Client: The target is the Large polyvalent protein associated domain-containing protein from Micrococcales.

Target sequence: MEPFEFTVDGEIFRVSERIQHDGRMSYDFAWLNGPADGSYGYTLGCSPLGARMTREELVESGRGFASSFYEPGGIGEEDFPEHVAKRAR

Starting minibinder: HIEYRASTDYDPEIGRVSVDMTGVDDGGMFVTIEIYVAVADLEEAERIAAHFLVVAREMLEEAFRLLQ

In silico complex, binder last:
């Protein structure tokens, strides 16, 4: 699929597909309004050839990533307190 | 049953820490995740990588539930 942006709970992500050299599908998630000037992100890859995530699954993956960041005891409070404080306003 | 393997990388030239984790189930299905962020120095990189390992495992566990 073409790269797309989505918003979950005010968090903006861009997802793009990339086929790895071994043929596995990877999804690169860029958290555009995330911590560290948008440099905090992740990539998911699956081994079955032809495996694909739906748009809905990709959106829920991003939601979980952002939710985990903001949870009590999550990375946000401990490692990126400035970002958490900025979003609390 | 899922086996998890992980590695951590810190690149001081670009100031980036990353954690790469792979889960493999009994059927040989692989799910791989890499989590990354810009960091100022090695001390920050080491602290953040420890947190990334926890996050990565949680994300892999969820991915395997969805695929099963």
């Amino acid at each position: 699929m073409e790269p797309f942006e989505f918003t979950v709970d005010g968090e903006i992500f861009r997802v793009s597909e990339r086929i790895q050299h071994d043929g596995r599908m990877s999804y690169d998630f860029a958290w555009l309004n995330g911590p560290a000037d948008g440099s905090y992100g992740y990539t998911l890859g699956c081994s079955p050839l032809g495996a694909r995530m739906t748009r809905e699954e990709l959106v829920e993956s991003g939601r979980g990533f952002a939710s985990s960041f903001y949870e009590p005891g999550g990375i946000g409070e401990e490692d990126f307190p400035e970002h958490v404080a900025k979003r609390a306003r | 049953h899922i086996e998890y393997r992980a590695s951590t990388d810190y690149d001081p030239e670009i100031g980036r820490v990353s954690v790469d984790m792979t889960g493999v189930d009994d059927g040989g299905m692989f799910v791989t995740i890499e989590i990354y962020v810009a960091v100022a120095d090695l001390e920050e990189a080491e602290r953040i990588a420890a947190h990334f390992l926890v996050v990565a495992r949680e994300m892999l566990e969820e991915a395997f539930r969805l695929l099963q």

Consultant: All structures and binding changes discussed here are computed predictions, not measurements.

Client: The first design changes the binder's helix, taking phenylalanine 52 to leucine and valine 55 to proline. Both original residues touch target Ile75, and Phe52 also meets target Tyr40. Is this bad news for binding?

Consultant: No, predicted binding is far better, and this becomes the parent. Leu52 keeps Ile75, Pro55 only grazes the target, and binder Glu58 gains a hydrogen bond to target Ser68. Smaller side chains may let the helix settle better, but neither replacement can take sole credit.

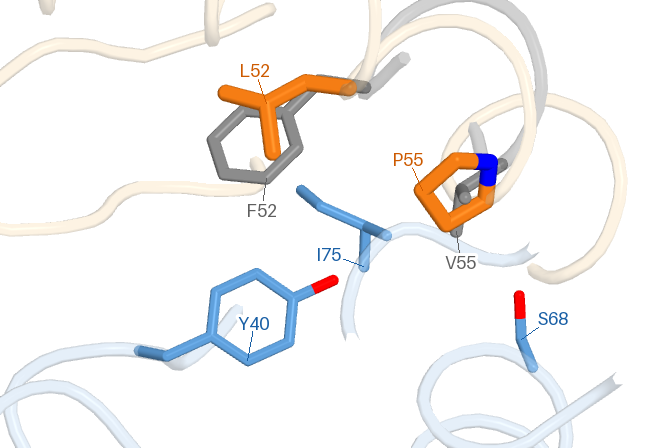
Phenylalanine 52 to leucine and valine 55 to proline, with old side chains gray, new ones orange, and target Tyr40, Ser68 and Ile75 blue. The close-ups each come from a single predicted structure, whose polar contacts are dashed; the text goes by what most predictions agree on, which may be fewer bonds.

Client: Binder Met59, on that helix, rests against target Tyr42, Ser61 and Phe65. Would methionine 59 to tyrosine make binding worse or better?

Consultant: Far worse, in the prediction. Tyr59 hydrogen-bonds to the backbone of target Gly64 and Phe65 but leaves Tyr42. The rigid ring probably fits this space poorly.

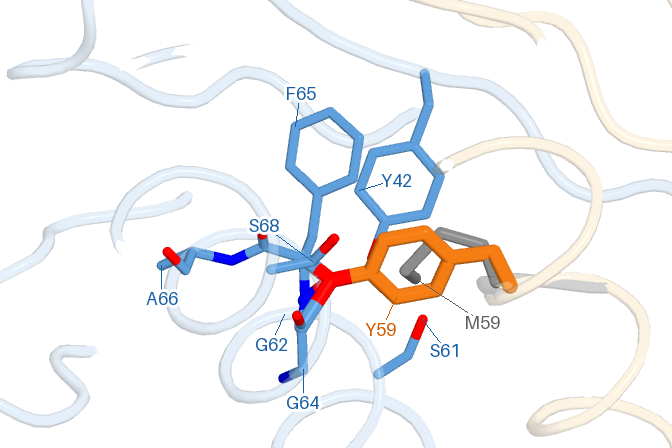
Methionine 59 to tyrosine, near target Tyr42, Gly64, Phe65 and Ser68.

Client: Is methionine 59 to leucine, at that same patch, deleterious?

Consultant: No, it is predicted to be neutral, so the parent stays. Leu59 retains target Tyr42 and Phe65, suggesting that a medium-sized hydrophobic side chain suffices.

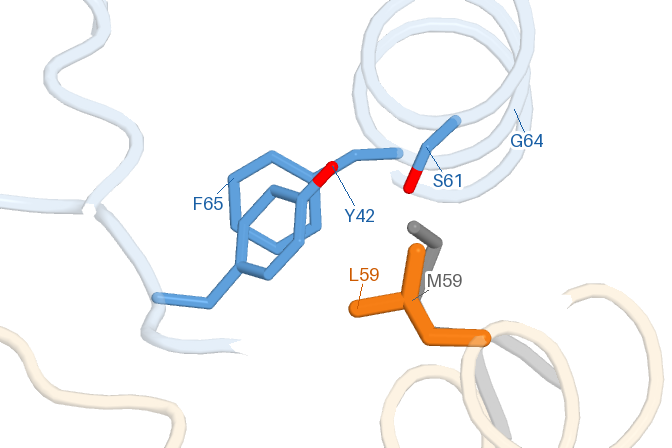
Methionine 59 to leucine, near target Tyr42, Ser61 and Phe65.

Client: Val37, on the binder's third strand, touches target Tyr40 and Phe80. After valine 37 to serine, does the binder attach better?

Consultant: No, it is expected to attach about as before, and valine stays. Ser37 loses Phe80, but binder Ala38 now pairs backbones with target Ser39, which may compensate.

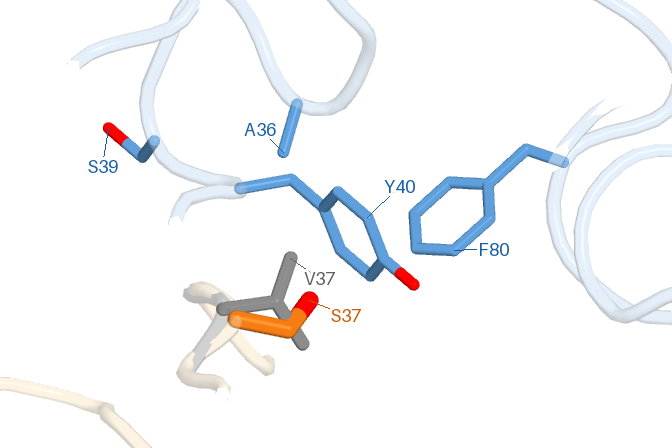
Valine 37 to serine, beside target Ser39, Tyr40 and Phe80.

Client: Binder Tyr36 lies against target Gly41 and Tyr42 and hydrogen-bonds to the backbone of target Phe29, while binder Glu58 bonds to target Ser68. Is tyrosine 36 to valine with glutamate 58 to histidine bad news?

Consultant: Neither good nor bad, as modelled, and neither is kept. Val36 retains only the backbone pairing with Gly41, and His58 merely brushes the target. The lost contacts seem dispensable, unless the replacements offset each other.

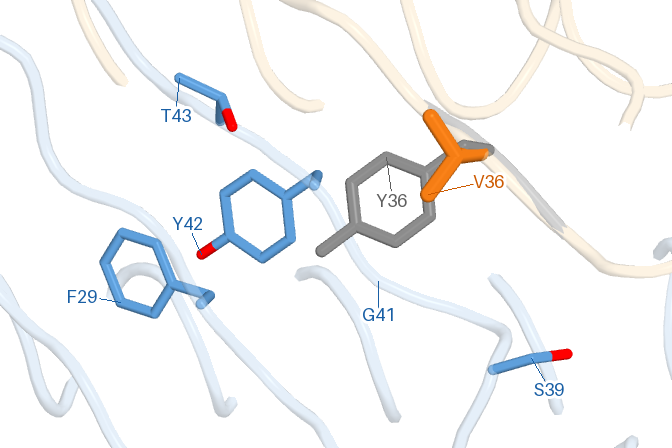
Tyrosine 36 to valine, with target Phe29, Gly41 and Tyr42.

Client: The binder's strand pairs backbones with target Thr43 at Glu34. Would glutamate 34 to lysine make binding worse or better?

Consultant: Neither, by the prediction, so glutamate stays. The pairing survives the charge reversal, presumably because it does not involve the side chain.

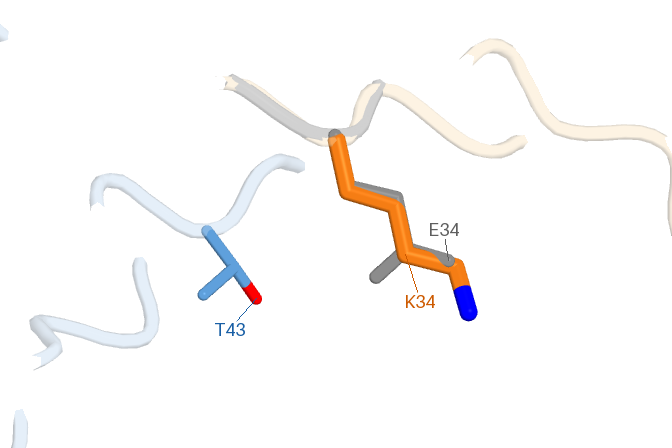
Glutamate 34 to lysine, opposite target Thr43.

Client: Back beside target Tyr40 and Phe80, is valine 37 to histidine deleterious?

Consultant: Yes, it is predicted to be deleterious. His37 touches both rings, but binder Ala38 loses its hydrogen bond to target Ser39. Since serine is tolerated, bulk is a likelier problem than polarity.

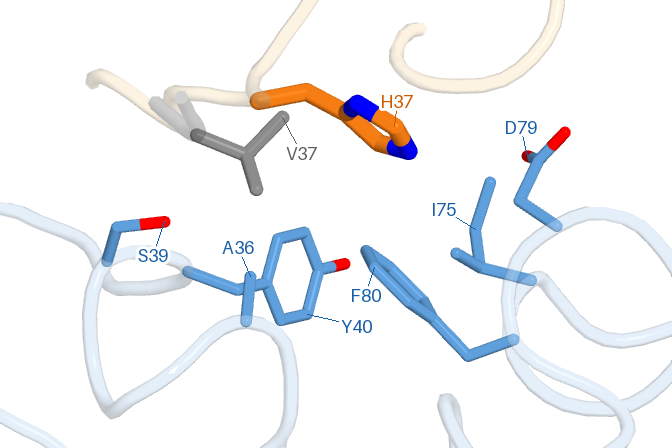
Valine 37 to histidine, among target Ser39, Tyr40, Asp79 and Phe80.

Client: The parent's Met59 still touches target Tyr42, Ser61 and Phe65. Does the binder attach better after methionine 59 to glutamine?

Consultant: No, computed binding is about as before, and methionine stays. Gln59 keeps Phe65 and hydrogen-bonds to Ser61 and the target backbone. Similarly long and flexible, it may trade hydrophobic contact for polar bonds.

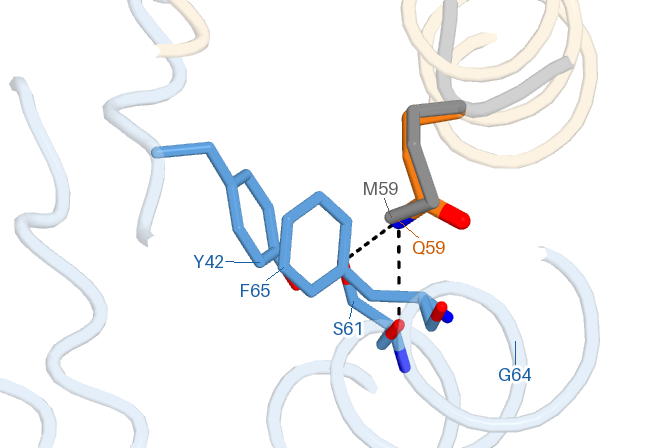
Methionine 59 to glutamine, with target Tyr42, Ser61 and Phe65.

Client: Met29, on the binder's strand, only skims target Ser47. Is methionine 29 to tyrosine bad news when combined with methionine 59 to tyrosine at the target's Phe65 patch?

Consultant: Yes, predicted binding is far worse. The binder cannot be placed reliably, so there are no contacts to interpret. Tyr59 is the suspect, given its effect alone, while Tyr29's part is unknown.

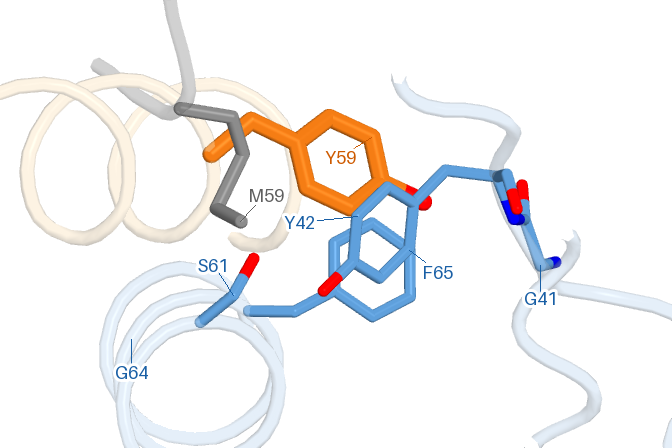
Methionine 59 to tyrosine, laid onto the parent's pose near target Tyr42, Ser61 and Phe65.

Client: Glu62, on the binder's helix, lies at the fringe of target Glu60, Ser61 and Gly64. Would glutamate 62 to leucine make binding worse or better?

Consultant: Better, as predicted by the model, and this becomes the parent. Leu62 still makes little contact, but binder Met59 gains target Gly64 and binder Leu66 gains target Glu60. Removing a negative charge near Glu60 may let the helix sit closer.

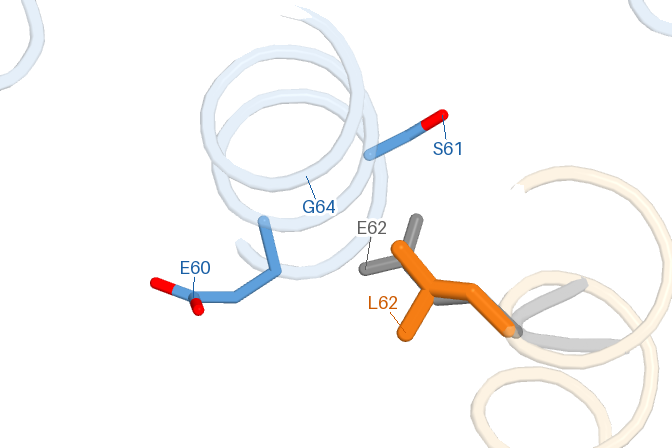
Glutamate 62 to leucine, near target Glu60, Ser61 and Gly64.

Client: Binder Pro55 scarcely reaches target Tyr40 and Ser68. Is proline 55 to leucine deleterious?

Consultant: Yes, severely so in the prediction. Leu55 reaches target Phe65 and Ile75, but the binder loses contacts elsewhere with target Phe29, Cys46 and Gly64. Extra bulk may displace the helix, or proline may give it a helpful shape.

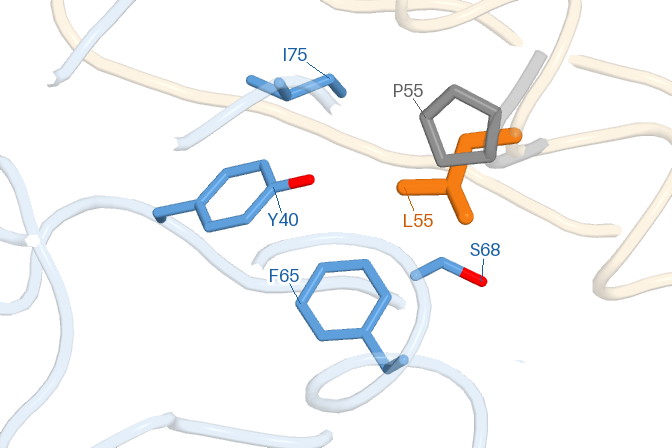
Proline 55 to leucine, among target Tyr40, Phe65, Ser68 and Ile75.

Client: Phe30, on the binder's strand, touches target Arg24 and Ser47, while binder Met59 meets target Tyr42, Ser61, Gly64 and Phe65. After phenylalanine 30 to glutamate and methionine 59 to glutamine, does the binder attach better?

Consultant: No, it is expected to attach about as before, so the parent stands. Glu30 forms a salt bridge with Arg24, and Gln59 hydrogen-bonds to Tyr42 and Ser61. These polar bonds may just repay the cost of shedding water.

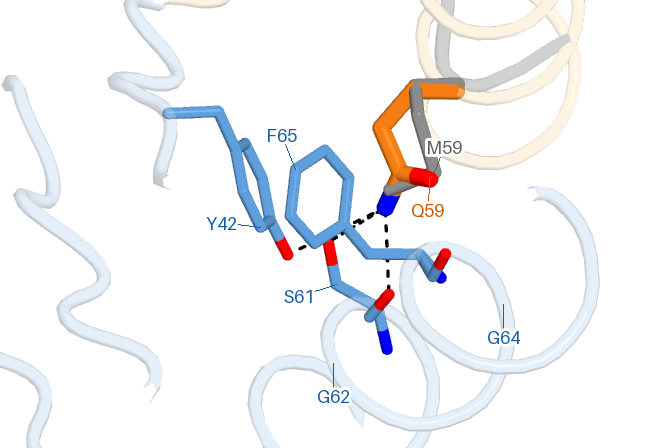
Methionine 59 to glutamine, beside target Tyr42, Ser61, Gly64 and Phe65.

Client: Binder Glu58 hydrogen-bonds to target Ser68 but sits near the like charge of target Glu71. Is glutamate 58 to arginine bad news?

Consultant: Neither good nor bad, as computed, and it is not kept. Arg58 trades the Ser68 bond for a salt bridge with Glu71, apparently an even exchange.

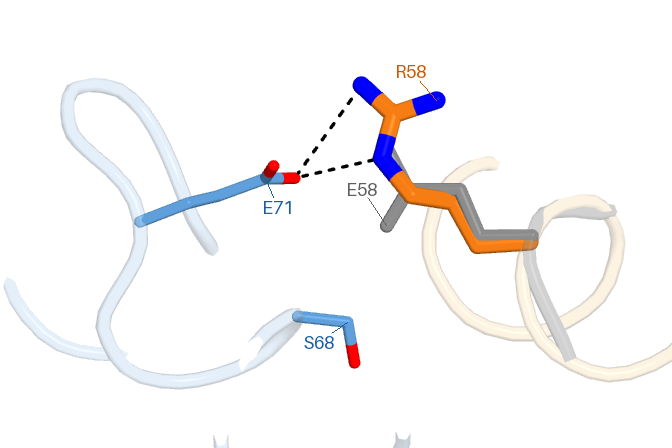
Glutamate 58 to arginine, with target Ser68 and Glu71.

Client: Val31, on the binder's strand, grazes target Leu44, Gly45 and Cys46, and binder Leu52 rests on target Ile75. Would valine 31 to isoleucine with leucine 52 to glutamate make binding worse or better?

Consultant: Worse, the model predicts. Ile31 makes little contact. Glu52 keeps Ile75 and hydrogen-bonds to target Tyr40, but binder Val37 loses target Phe80. A charge in these hydrophobic surroundings is a plausible cause, though the two replacements cannot be separated.

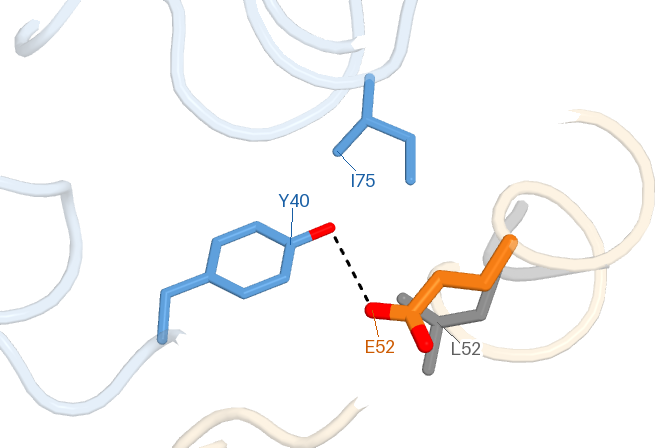
Leucine 52 to glutamate, beside target Tyr40 and Ile75.

Client: With binder Val31 only just reaching that target strand, is valine 31 to leucine deleterious?

Consultant: No, it is predicted to be advantageous, and this becomes the parent. Leu31 settles against target Cys46, which binder Ile33's neighbourhood complements with a new contact to target Tyr42, although binder Leu67 loses Cys46. Binder Phe30 also adds a hydrogen bond to target Ser47. Leucine branches farther from the backbone than valine and probably fills the gap better.

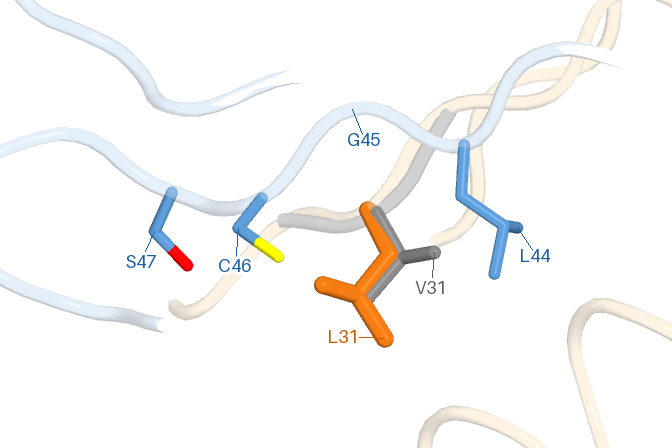
Valine 31 to leucine, along target Leu44, Gly45, Cys46 and Ser47.

Client: Binder Glu58 still bonds to target Ser68, close to target Glu71. After glutamate 58 to asparagine, does the binder attach better?

Consultant: No, modelled binding is about as before, so glutamate stays. Asn58 keeps the bond without the charge, suggesting that repulsion from Glu71 costs little.

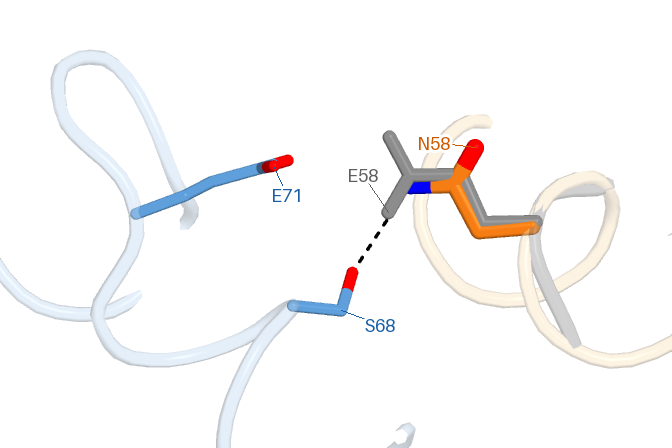
Glutamate 58 to asparagine, with target Ser68 and Glu71.

Client: Which design is best overall?

Consultant: The one carrying Leu31, Leu52, Pro55 and Leu62. It is predicted to bind far better than the start, with a confidently modelled interface.

Its sequence is: HIEYRASTDYDPEIGRVSVDMTGVDDGGMFLTIEIYVAVADLEEAERIAAHLLVPAREMLELAFRLLQ

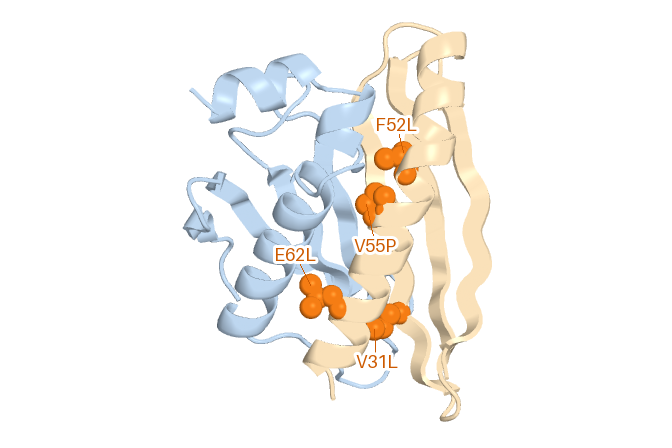
The whole final complex, with the target pale blue, the binder pale orange, and side chains that differ from the start as orange spheres.

Client: What does this target want from a binder?

Consultant: The predictions favor a strand and a helix working together. Binder residues 30, 32, 34 and 36 pair backbones with target Ser47, Gly45, Thr43 and Gly41. Between them, hydrophobic Leu31, Ile33 and Ile35 cover target Cys46, Leu44, Tyr42 and Tyr40, and position 37 suits a small side chain.

On the helix, binder Arg47 and His51 bond to target Asp79, though no replacement tests them. The predictions favor Leu52 together with Pro55, a medium-sized, nonaromatic side chain at 59 against target Phe65, and leucine over glutamate at 62. Position 58 accepts several polar residues. They disfavor histidine at 37, leucine at 55, tyrosine at 59 and possibly a charge at 52. Overall, fit appears to matter more than extra hydrogen bonds or salt bridges.